User: The target is an HTH merR-type domain-containing protein from Pseudomonadota: MPKIVDGKEFYLAHEVAKVAGISKQTLLRWITEKRVKDAAKRDRNGWRLFTEPEVEAISRFAQDGA

The starting antibody Fv, numbered sequentially along each chain, is: VH: QVQLQESGPGLVKPSETLSLTCTVSGGSLGFRLRFWGWIRQPPGKGLEWIGSIRPSESTYYNPSLKSRVTISVDTSKNQFSLKMNSMTAADTAVYYCARGDAGRDEDTGRLYMMGSNYWGQGTLVTVSS VL: QSALTQPPSVSGAPGQRVAISCTGSSADVRAFSEIHWYQQLPRTAPKLLIYGNDYRSSGVPDRFSGSQSGTSASLVITGLQPEDEADYFCQSVDFKTNRAVFGTGTKVTVL

Folding the sequences together gives this model.
Amino acid sequence: MPKIVDGKEFYLAHEVAKVAGISKQTLLRWITEKRVKDAAKRDRNGWRLFTEPEVEAISRFAQDGA
Amino acid sequence: QVQLQESGPGLVKPSETLSLTCTVSGGSLGFRLRFWGWIRQPPGKGLEWIGSIRPSESTYYNPSLKSRVTISVDTSKNQFSLKMNSMTAADTAVYYCARGDAGRDEDTGRLYMMGSNYWGQGTLVTVSS
Amino acid sequence: QSALTQPPSVSGAPGQRVAISCTGSSADVRAFSEIHWYQQLPRTAPKLLIYGNDYRSSGVPDRFSGSQSGTSASLVITGLQPEDEADYFCQSVDFKTNRAVFGTGTKVTVL
């Protein structure tokens, strides 16, 4: 479920992976290999905070035959 | 923060059509990776899922209600609606609108509904005989 | 019309453990279904506690946990608190058909 930061919803990596239909490991590998754009924002523990447009882009990449 | 609010008549005559609207604030119906649903609860009883919609994509209905239910979206007003025909006393309930996140089936690539994490406060609809 | 069967009530003293079962037919709780759990305080809308069988929603204490096996699912509350007194509902969502069914509900009483 999305995290609220400054009144705005953000998605964590495991949530992005679930909506993209991939493993979290695959998502992180795609980010490392620069096949998808990394989240622009992180929380104070260093966890990625994905926006709705970022989630949609990753989901679309996964559907188009990553 | 996302908020949902039901609006519509609190009283409906038997055989008439119920029409309810859910107004969404603090978020957009335009994000396609979500489901928007209607759930009802007769006073003192349990919850019944009526149906859910993914805007511009698909609508899913409880098979027991499907013949008389229509769910629709108006993205320009950031609202989604429920119409239920042929109301009877058994349809007296609190009606909730709700938002749920999506998962994706790895095998088919289809989105599926997850639990509903935002709910309206609910509106009582009474069907007087 | 299907419903998932839950015990009508369970009770426990503060600090104790309670468990709520959610049992359906093979069609209602099958391999393609995910189980969600909701808490409903008096005169309020339900609140999502557990989604996807065992993920806790944001802000839900770790004393709430969920599990699924076969046609049965369970919500466990450890360290029971007075504020846990509420109705609890399970929900099955079949991710192949997007068909959803709620459980019959369980009233938790804190003694």

Expert: All structures and binding outcomes here come from computation, not measurement.

User: What do heavy R104N and heavy L111F, both in CDR-H3, do together?

Expert: They are predicted to weaken binding. Heavy Arg104 hydrogen-bonds to target Ser59, Gln63 and the backbone of Lys18 and Val19. Of these bonds, the shorter asparagine keeps only the one to Lys18. Heavy Leu111 grazes target Val19, whereas phenylalanine rests against Gln63. The lost bonds may explain the result, but neither substitution is tested alone.

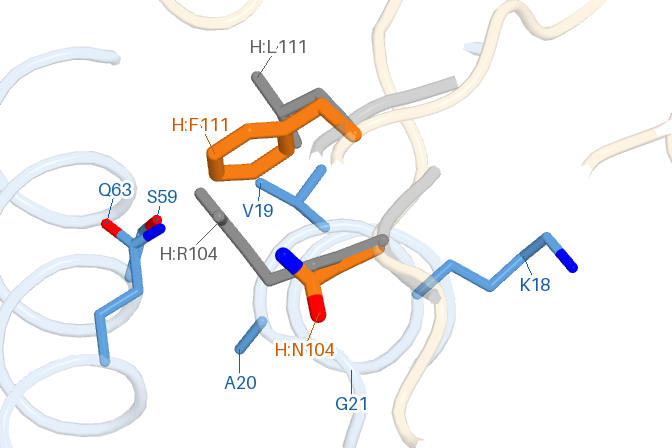
Heavy R104N and L111F near target Lys18, Val19, Ser59 and Gln63, with old side chains gray, new ones orange and target residues blue. Here and below, any dashes link polar atoms that lie close in one sampled model; the text goes by what most predictions agree on, which may be fewer bonds.

User: What about heavy D101E, in the same loop?

Expert: This is predicted to boost binding, and it becomes the incumbent. Aspartate lies against target Met1 and Pro2. Glutamate keeps both contacts and also touches and hydrogen-bonds to target Tyr11. Its extra methylene probably supplies the reach, outweighing the like charge of target Glu9 nearby.

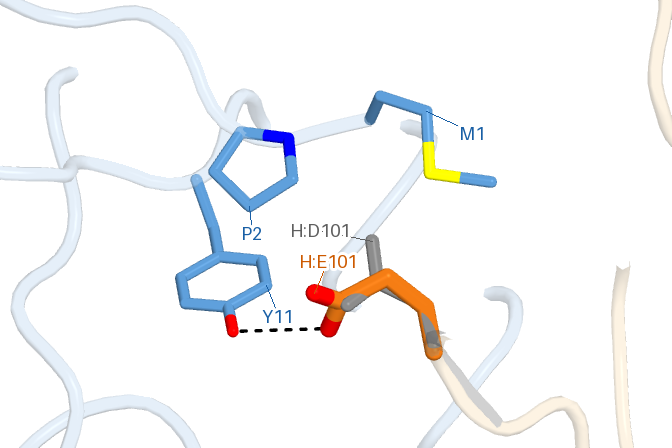
Heavy D101E with target Met1, Pro2 and Tyr11.

User: How does heavy F31Y fare in CDR-H1?

Expert: By the model, it is less likely to bind than the incumbent. Phenylalanine nestles against target Tyr11, Glu52 and Val55, while tyrosine retains only Glu52. The added hydroxyl may fit poorly in this partly nonpolar patch.

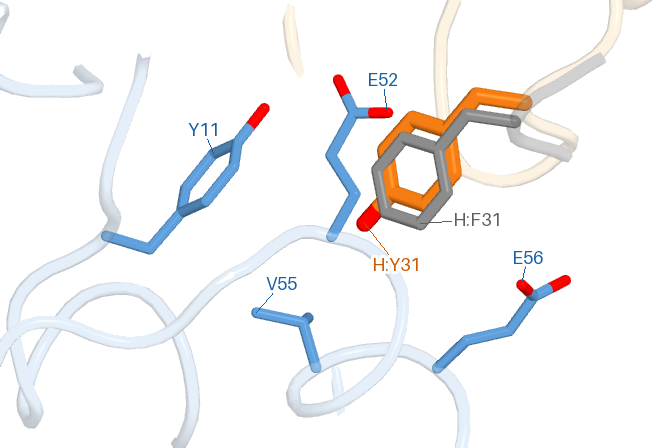
Heavy F31Y with target Tyr11, Glu52, Val55 and Glu56.

User: Suppose the next trial pairs heavy R104H with light S58D.

Expert: The pair is predicted to diminish binding. Histidine preserves the backbone bonds to target Lys18 and Val19, but loses arginine's bond to Ser59 and its packing on Val19 and Gly21. Light position 58, in CDR-L2, has no stable contact before or after. Shorter reach at heavy 104 is a plausible cause, though it is not isolated.

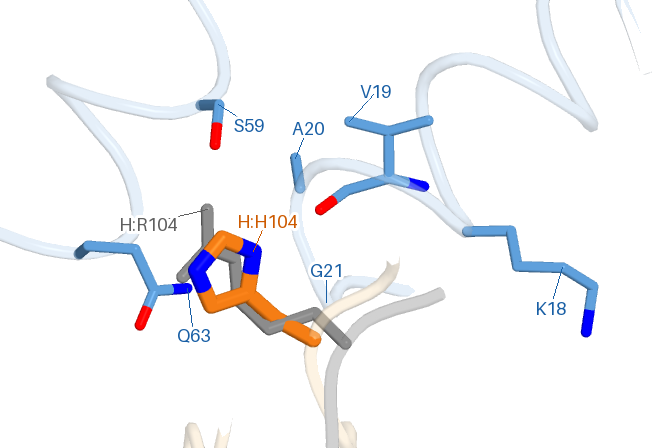
Heavy R104H with target Lys18, Val19, Gly21, Ser59 and Gln63.

User: And heavy L111P?

Expert: Predicted binding weakens sharply. Leucine only brushes target Val19, and proline makes no lasting contact. Elsewhere, heavy Arg104 loses its bond to the Val19 backbone, and heavy Phe31 leaves target Tyr11 and Val55. Position 111 may help shape CDR-H3, which proline's restricted backbone could distort.

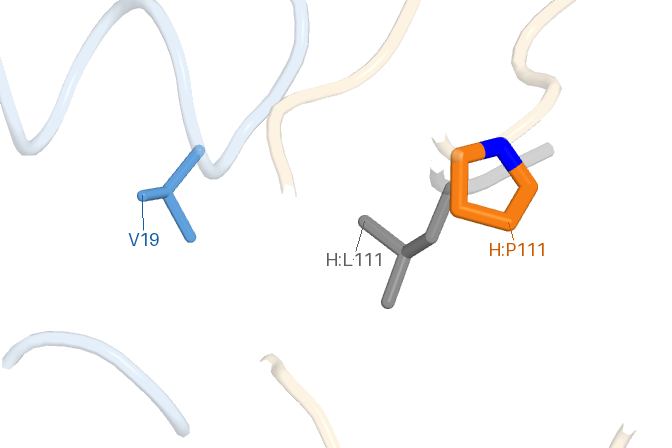
Heavy L111P beside target Val19.

User: What happens with heavy F31R?

Expert: It is predicted to be very harmful. Arginine forms salt bridges with target Glu52 and Glu56, but gives up phenylalanine's packing against Tyr11 and Val55. Tyrosine loses the same two contacts, suggesting that nonpolar fit matters more here than complementary charge.

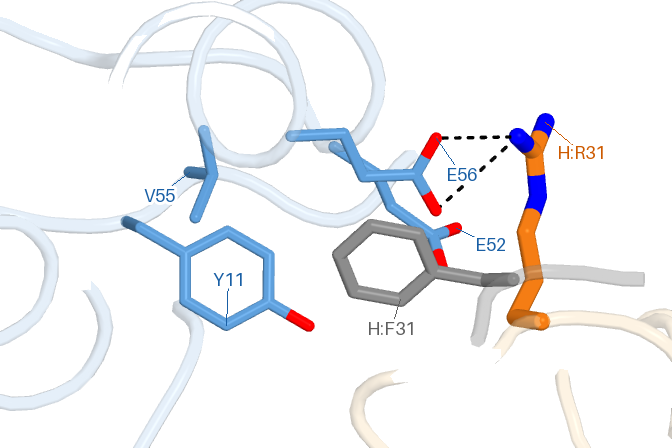
Heavy F31R with target Tyr11, Glu52, Val55 and Glu56.

User: How about heavy G109R with heavy N117E, both in CDR-H3?

Expert: Together they are predicted to strengthen binding, giving a new incumbent. Heavy Gly109 scarcely reaches target Gln63. Arginine hydrogen-bonds to it and to the backbone of Ala20 and Gly21, where a helix runs into a loop and carbonyls can be free to accept bonds. Heavy position 117 touches target Met1 either way. Heavy Arg32 gains a salt bridge to target Glu56, while heavy Tyr118 loses its bond to Glu9. The new bonds at 109 look useful, but the credit belongs to the pair.

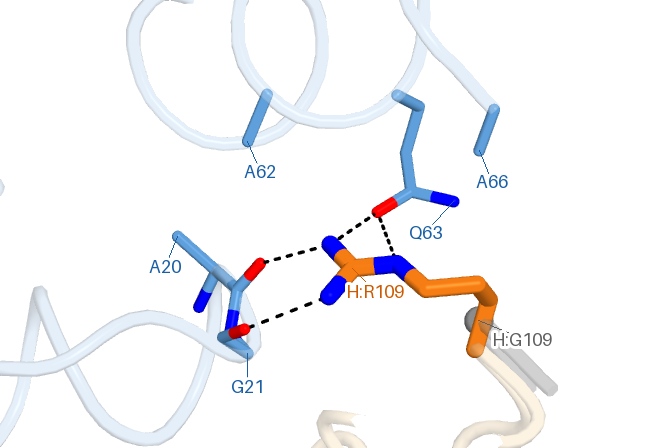
Heavy G109R with target Ala20, Gly21 and Gln63.

User: What does heavy E101L do to that design?

Expert: The substitution is predicted to be harmful. Leucine touches target Tyr11 and Val19, but cannot make glutamate's hydrogen bond to Tyr11 and leaves Met1 and Pro2. Light Glu34 also loses its salt bridge to target Lys18, and light Leu48 and Tyr51 lose contacts with Met1. Glutamate may help hold the surrounding interface in place.

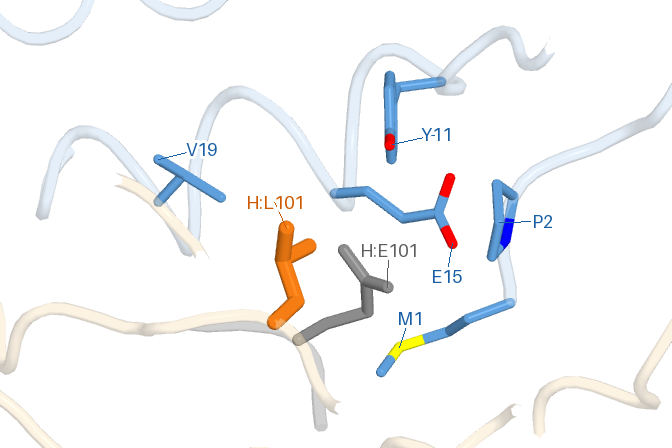
Heavy E101L with target Met1, Pro2, Tyr11 and Val19.

User: And tryptophan there, heavy E101W?

Expert: The model makes this far less likely to bind. Tryptophan settles against target Glu15 and Val19, abandoning Met1, Pro2 and Tyr11. Heavy Phe31 and Leu33 shed contacts too. The Tyr11 hydrogen bond is again missing, and the bulky ring may displace its neighbors.

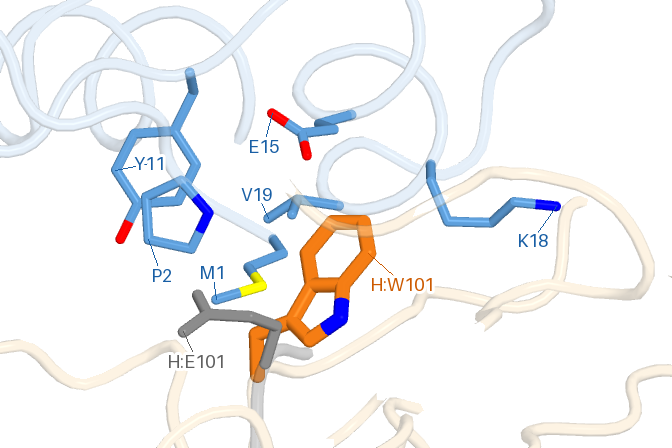
Heavy E101W with target Met1, Pro2, Tyr11, Glu15 and Val19.

User: What about light Y55L, in CDR-L2?

Expert: It is predicted to be harmless but no improvement, so the incumbent stays. Tyrosine leans on target His14, whereas leucine has no consistent partner, and light Leu48 slips off target Met1. Those contacts apparently contribute little.

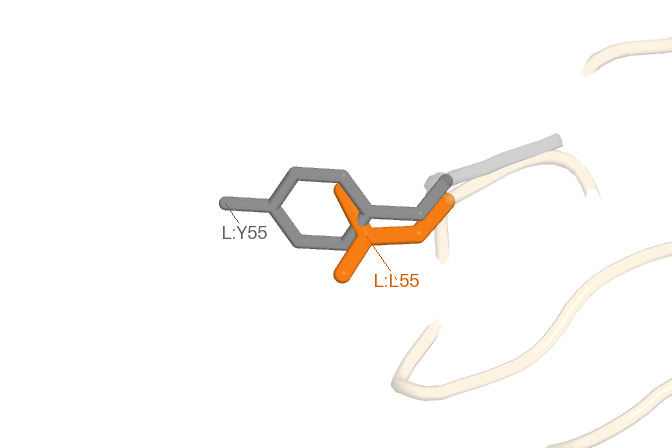
Light Y55L, with the old binder laid onto the new pose and no target residue close enough to draw.

User: How does heavy F31Y do on the current incumbent?

Expert: Here too it is predicted to diminish binding. Tyrosine touches target Glu52 and Glu56 but loses phenylalanine's contacts with Tyr11 and Val55. Heavy Arg32 also drops its salt bridge to Glu56. Losing the same packing in two backgrounds supports its importance.

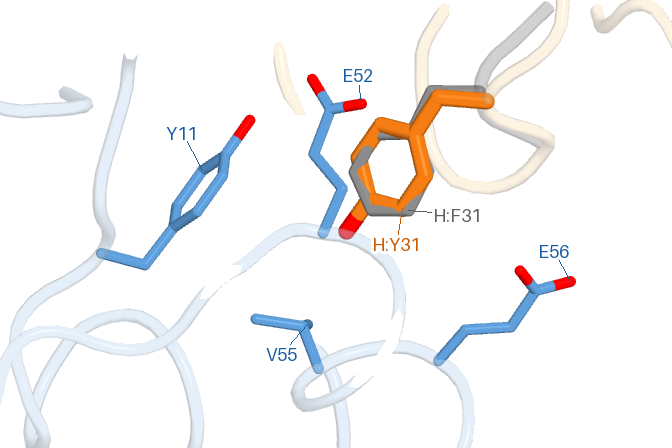
Heavy F31Y with target Tyr11, Glu52, Val55 and Glu56.

User: What if heavy G30S accompanies heavy E101L?

Expert: Binding is predicted to weaken. Heavy position 30, in CDR-H1, makes no regular contact as glycine or serine. Leucine at 101 again trades target Met1, Pro2 and the Tyr11 hydrogen bond for a contact with Val19. Since E101L fares similarly alone, it probably accounts for the decline.

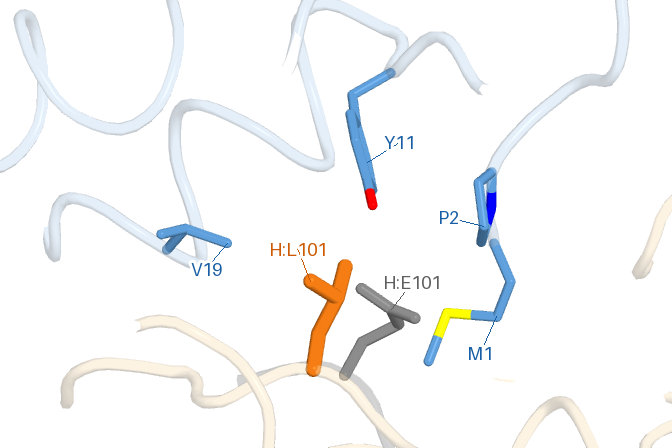
Heavy E101L with target Met1, Pro2, Tyr11 and Val19.

User: What does heavy G115E do in CDR-H3?

Expert: It is predicted to be helpful and is carried into the incumbent. Glycine hardly meets target Met1, while glutamate hydrogen-bonds to its backbone. A carboxylate suits the hydrogen-bond donors at a chain's amino terminus. That gain seems to outweigh the nearby like charge of target Glu15 and the loss of heavy Arg32's salt bridge to Glu56.

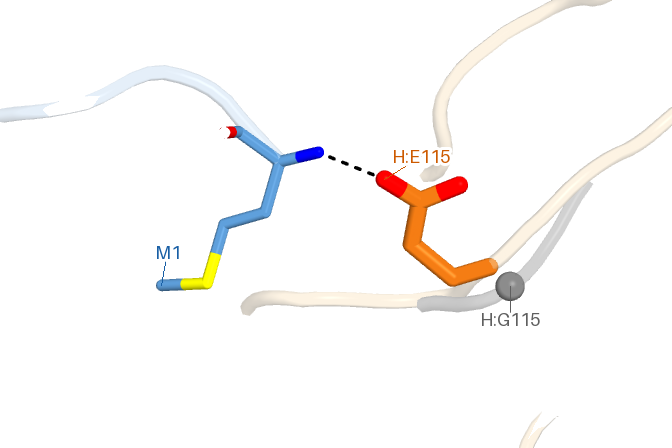
Heavy G115E beside target Met1.

User: And heavy L111Y?

Expert: This design is less likely to bind, by the model. Tyrosine exchanges leucine's faint contact with target Val19 for a hydrogen bond to Ser59. However, heavy Arg104 loses its bond to the Val19 backbone, and heavy Arg109 loses its Gln63 bond and Gly21 packing. As with proline, the cost seems to fall on neighboring residues.

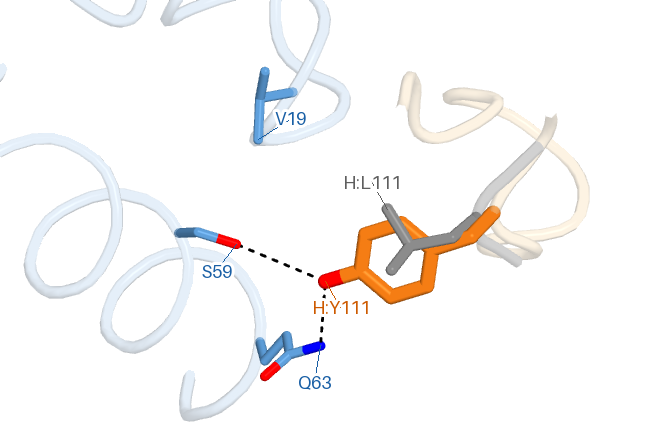
Heavy L111Y with target Val19, Ser59 and Gln63.

User: What comes of heavy R99H, at the base of CDR-H3?

Expert: It is predicted to weaken binding greatly. Arginine forms a salt bridge with target Glu9, on a strand, while the shorter, mostly neutral histidine holds no contact. Heavy Arg34 switches its salt bridge from target Glu52 to Glu9, and heavy Phe31 loses Tyr11 and Val55. Removing one charge pair thus appears to unsettle CDR-H1 as well.

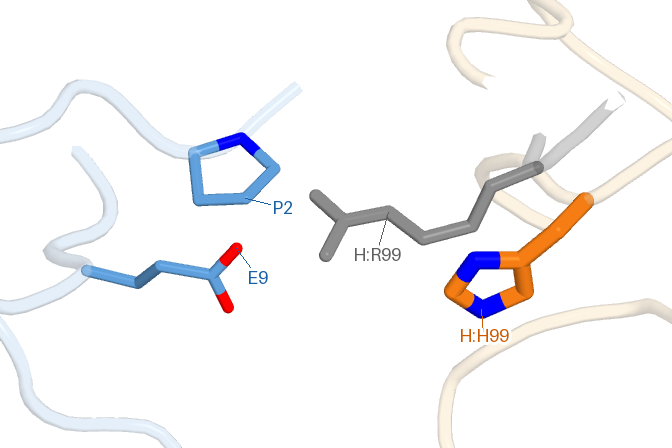
Heavy R99H with target Pro2 and Glu9.

User: How do heavy E101R and heavy E106T, both in CDR-H3, fare together?

Expert: The combination is predicted to be harmful, so the incumbent stands. Arginine at 101 forms a salt bridge with target Glu15 but leaves Pro2 and Tyr11. Threonine at 106 keeps glutamate's contact with target Gly21 and loses Ile22. Heavy Arg34 and Glu115 also lose their bonds to target Tyr11 and Met1, respectively. The result fits the other replacements of heavy Glu101, though either substitution could contribute.

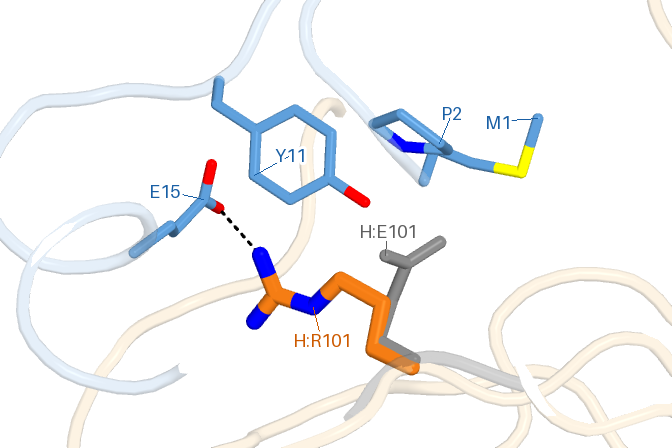
Heavy E101R with target Met1, Pro2, Tyr11 and Glu15.

User: Which design is best overall?

Expert: The one carrying heavy D101E, G109R, G115E and N117E. It is predicted to bind far better than the start, with a confidently modelled interface.

Its sequence is: VH: QVQLQESGPGLVKPSETLSLTCTVSGGSLGFRLRFWGWIRQPPGKGLEWIGSIRPSESTYYNPSLKSRVTISVDTSKNQFSLKMNSMTAADTAVYYCARGEAGRDEDTRRLYMMESEYWGQGTLVTVSS VL: QSALTQPPSVSGAPGQRVAISCTGSSADVRAFSEIHWYQQLPRTAPKLLIYGNDYRSSGVPDRFSGSQSGTSASLVITGLQPEDEADYFCQSVDFKTNRAVFGTGTKVTVL

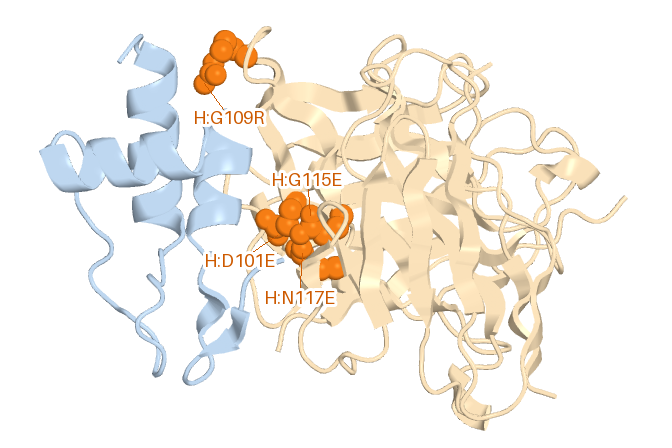
The whole final complex, with the target pale blue, the binder pale orange and side chains that differ from the start as orange spheres.

User: So what does this target want from a binder?

Expert: The predictions favor phenylalanine at heavy 31 against target Tyr11 and Val55, arginine at heavy 99 paired with target Glu9, and glutamate at heavy 101 bonding to Tyr11. Glutamate at heavy 115 suits the target's Met1 backbone. Long hydrogen-bond donors, heavy Arg104 and Arg109, suit the target's backbone from Lys18 to Gly21 and its Gln63, although their evidence, like that for heavy Glu117, comes from paired substitutions.

Heavy Arg34 and light Glu34 add salt bridges to target Glu52 and Lys18, but neither is varied. Light 55 tolerates leucine.

The predictions argue against tyrosine or arginine at heavy 31, histidine at heavy 99, hydrophobic side chains at heavy 101, and proline or tyrosine in place of heavy Leu111. New salt bridges or hydrogen bonds tend not to pay when they displace the contacts with target Tyr11, Val55 or the Val19 backbone.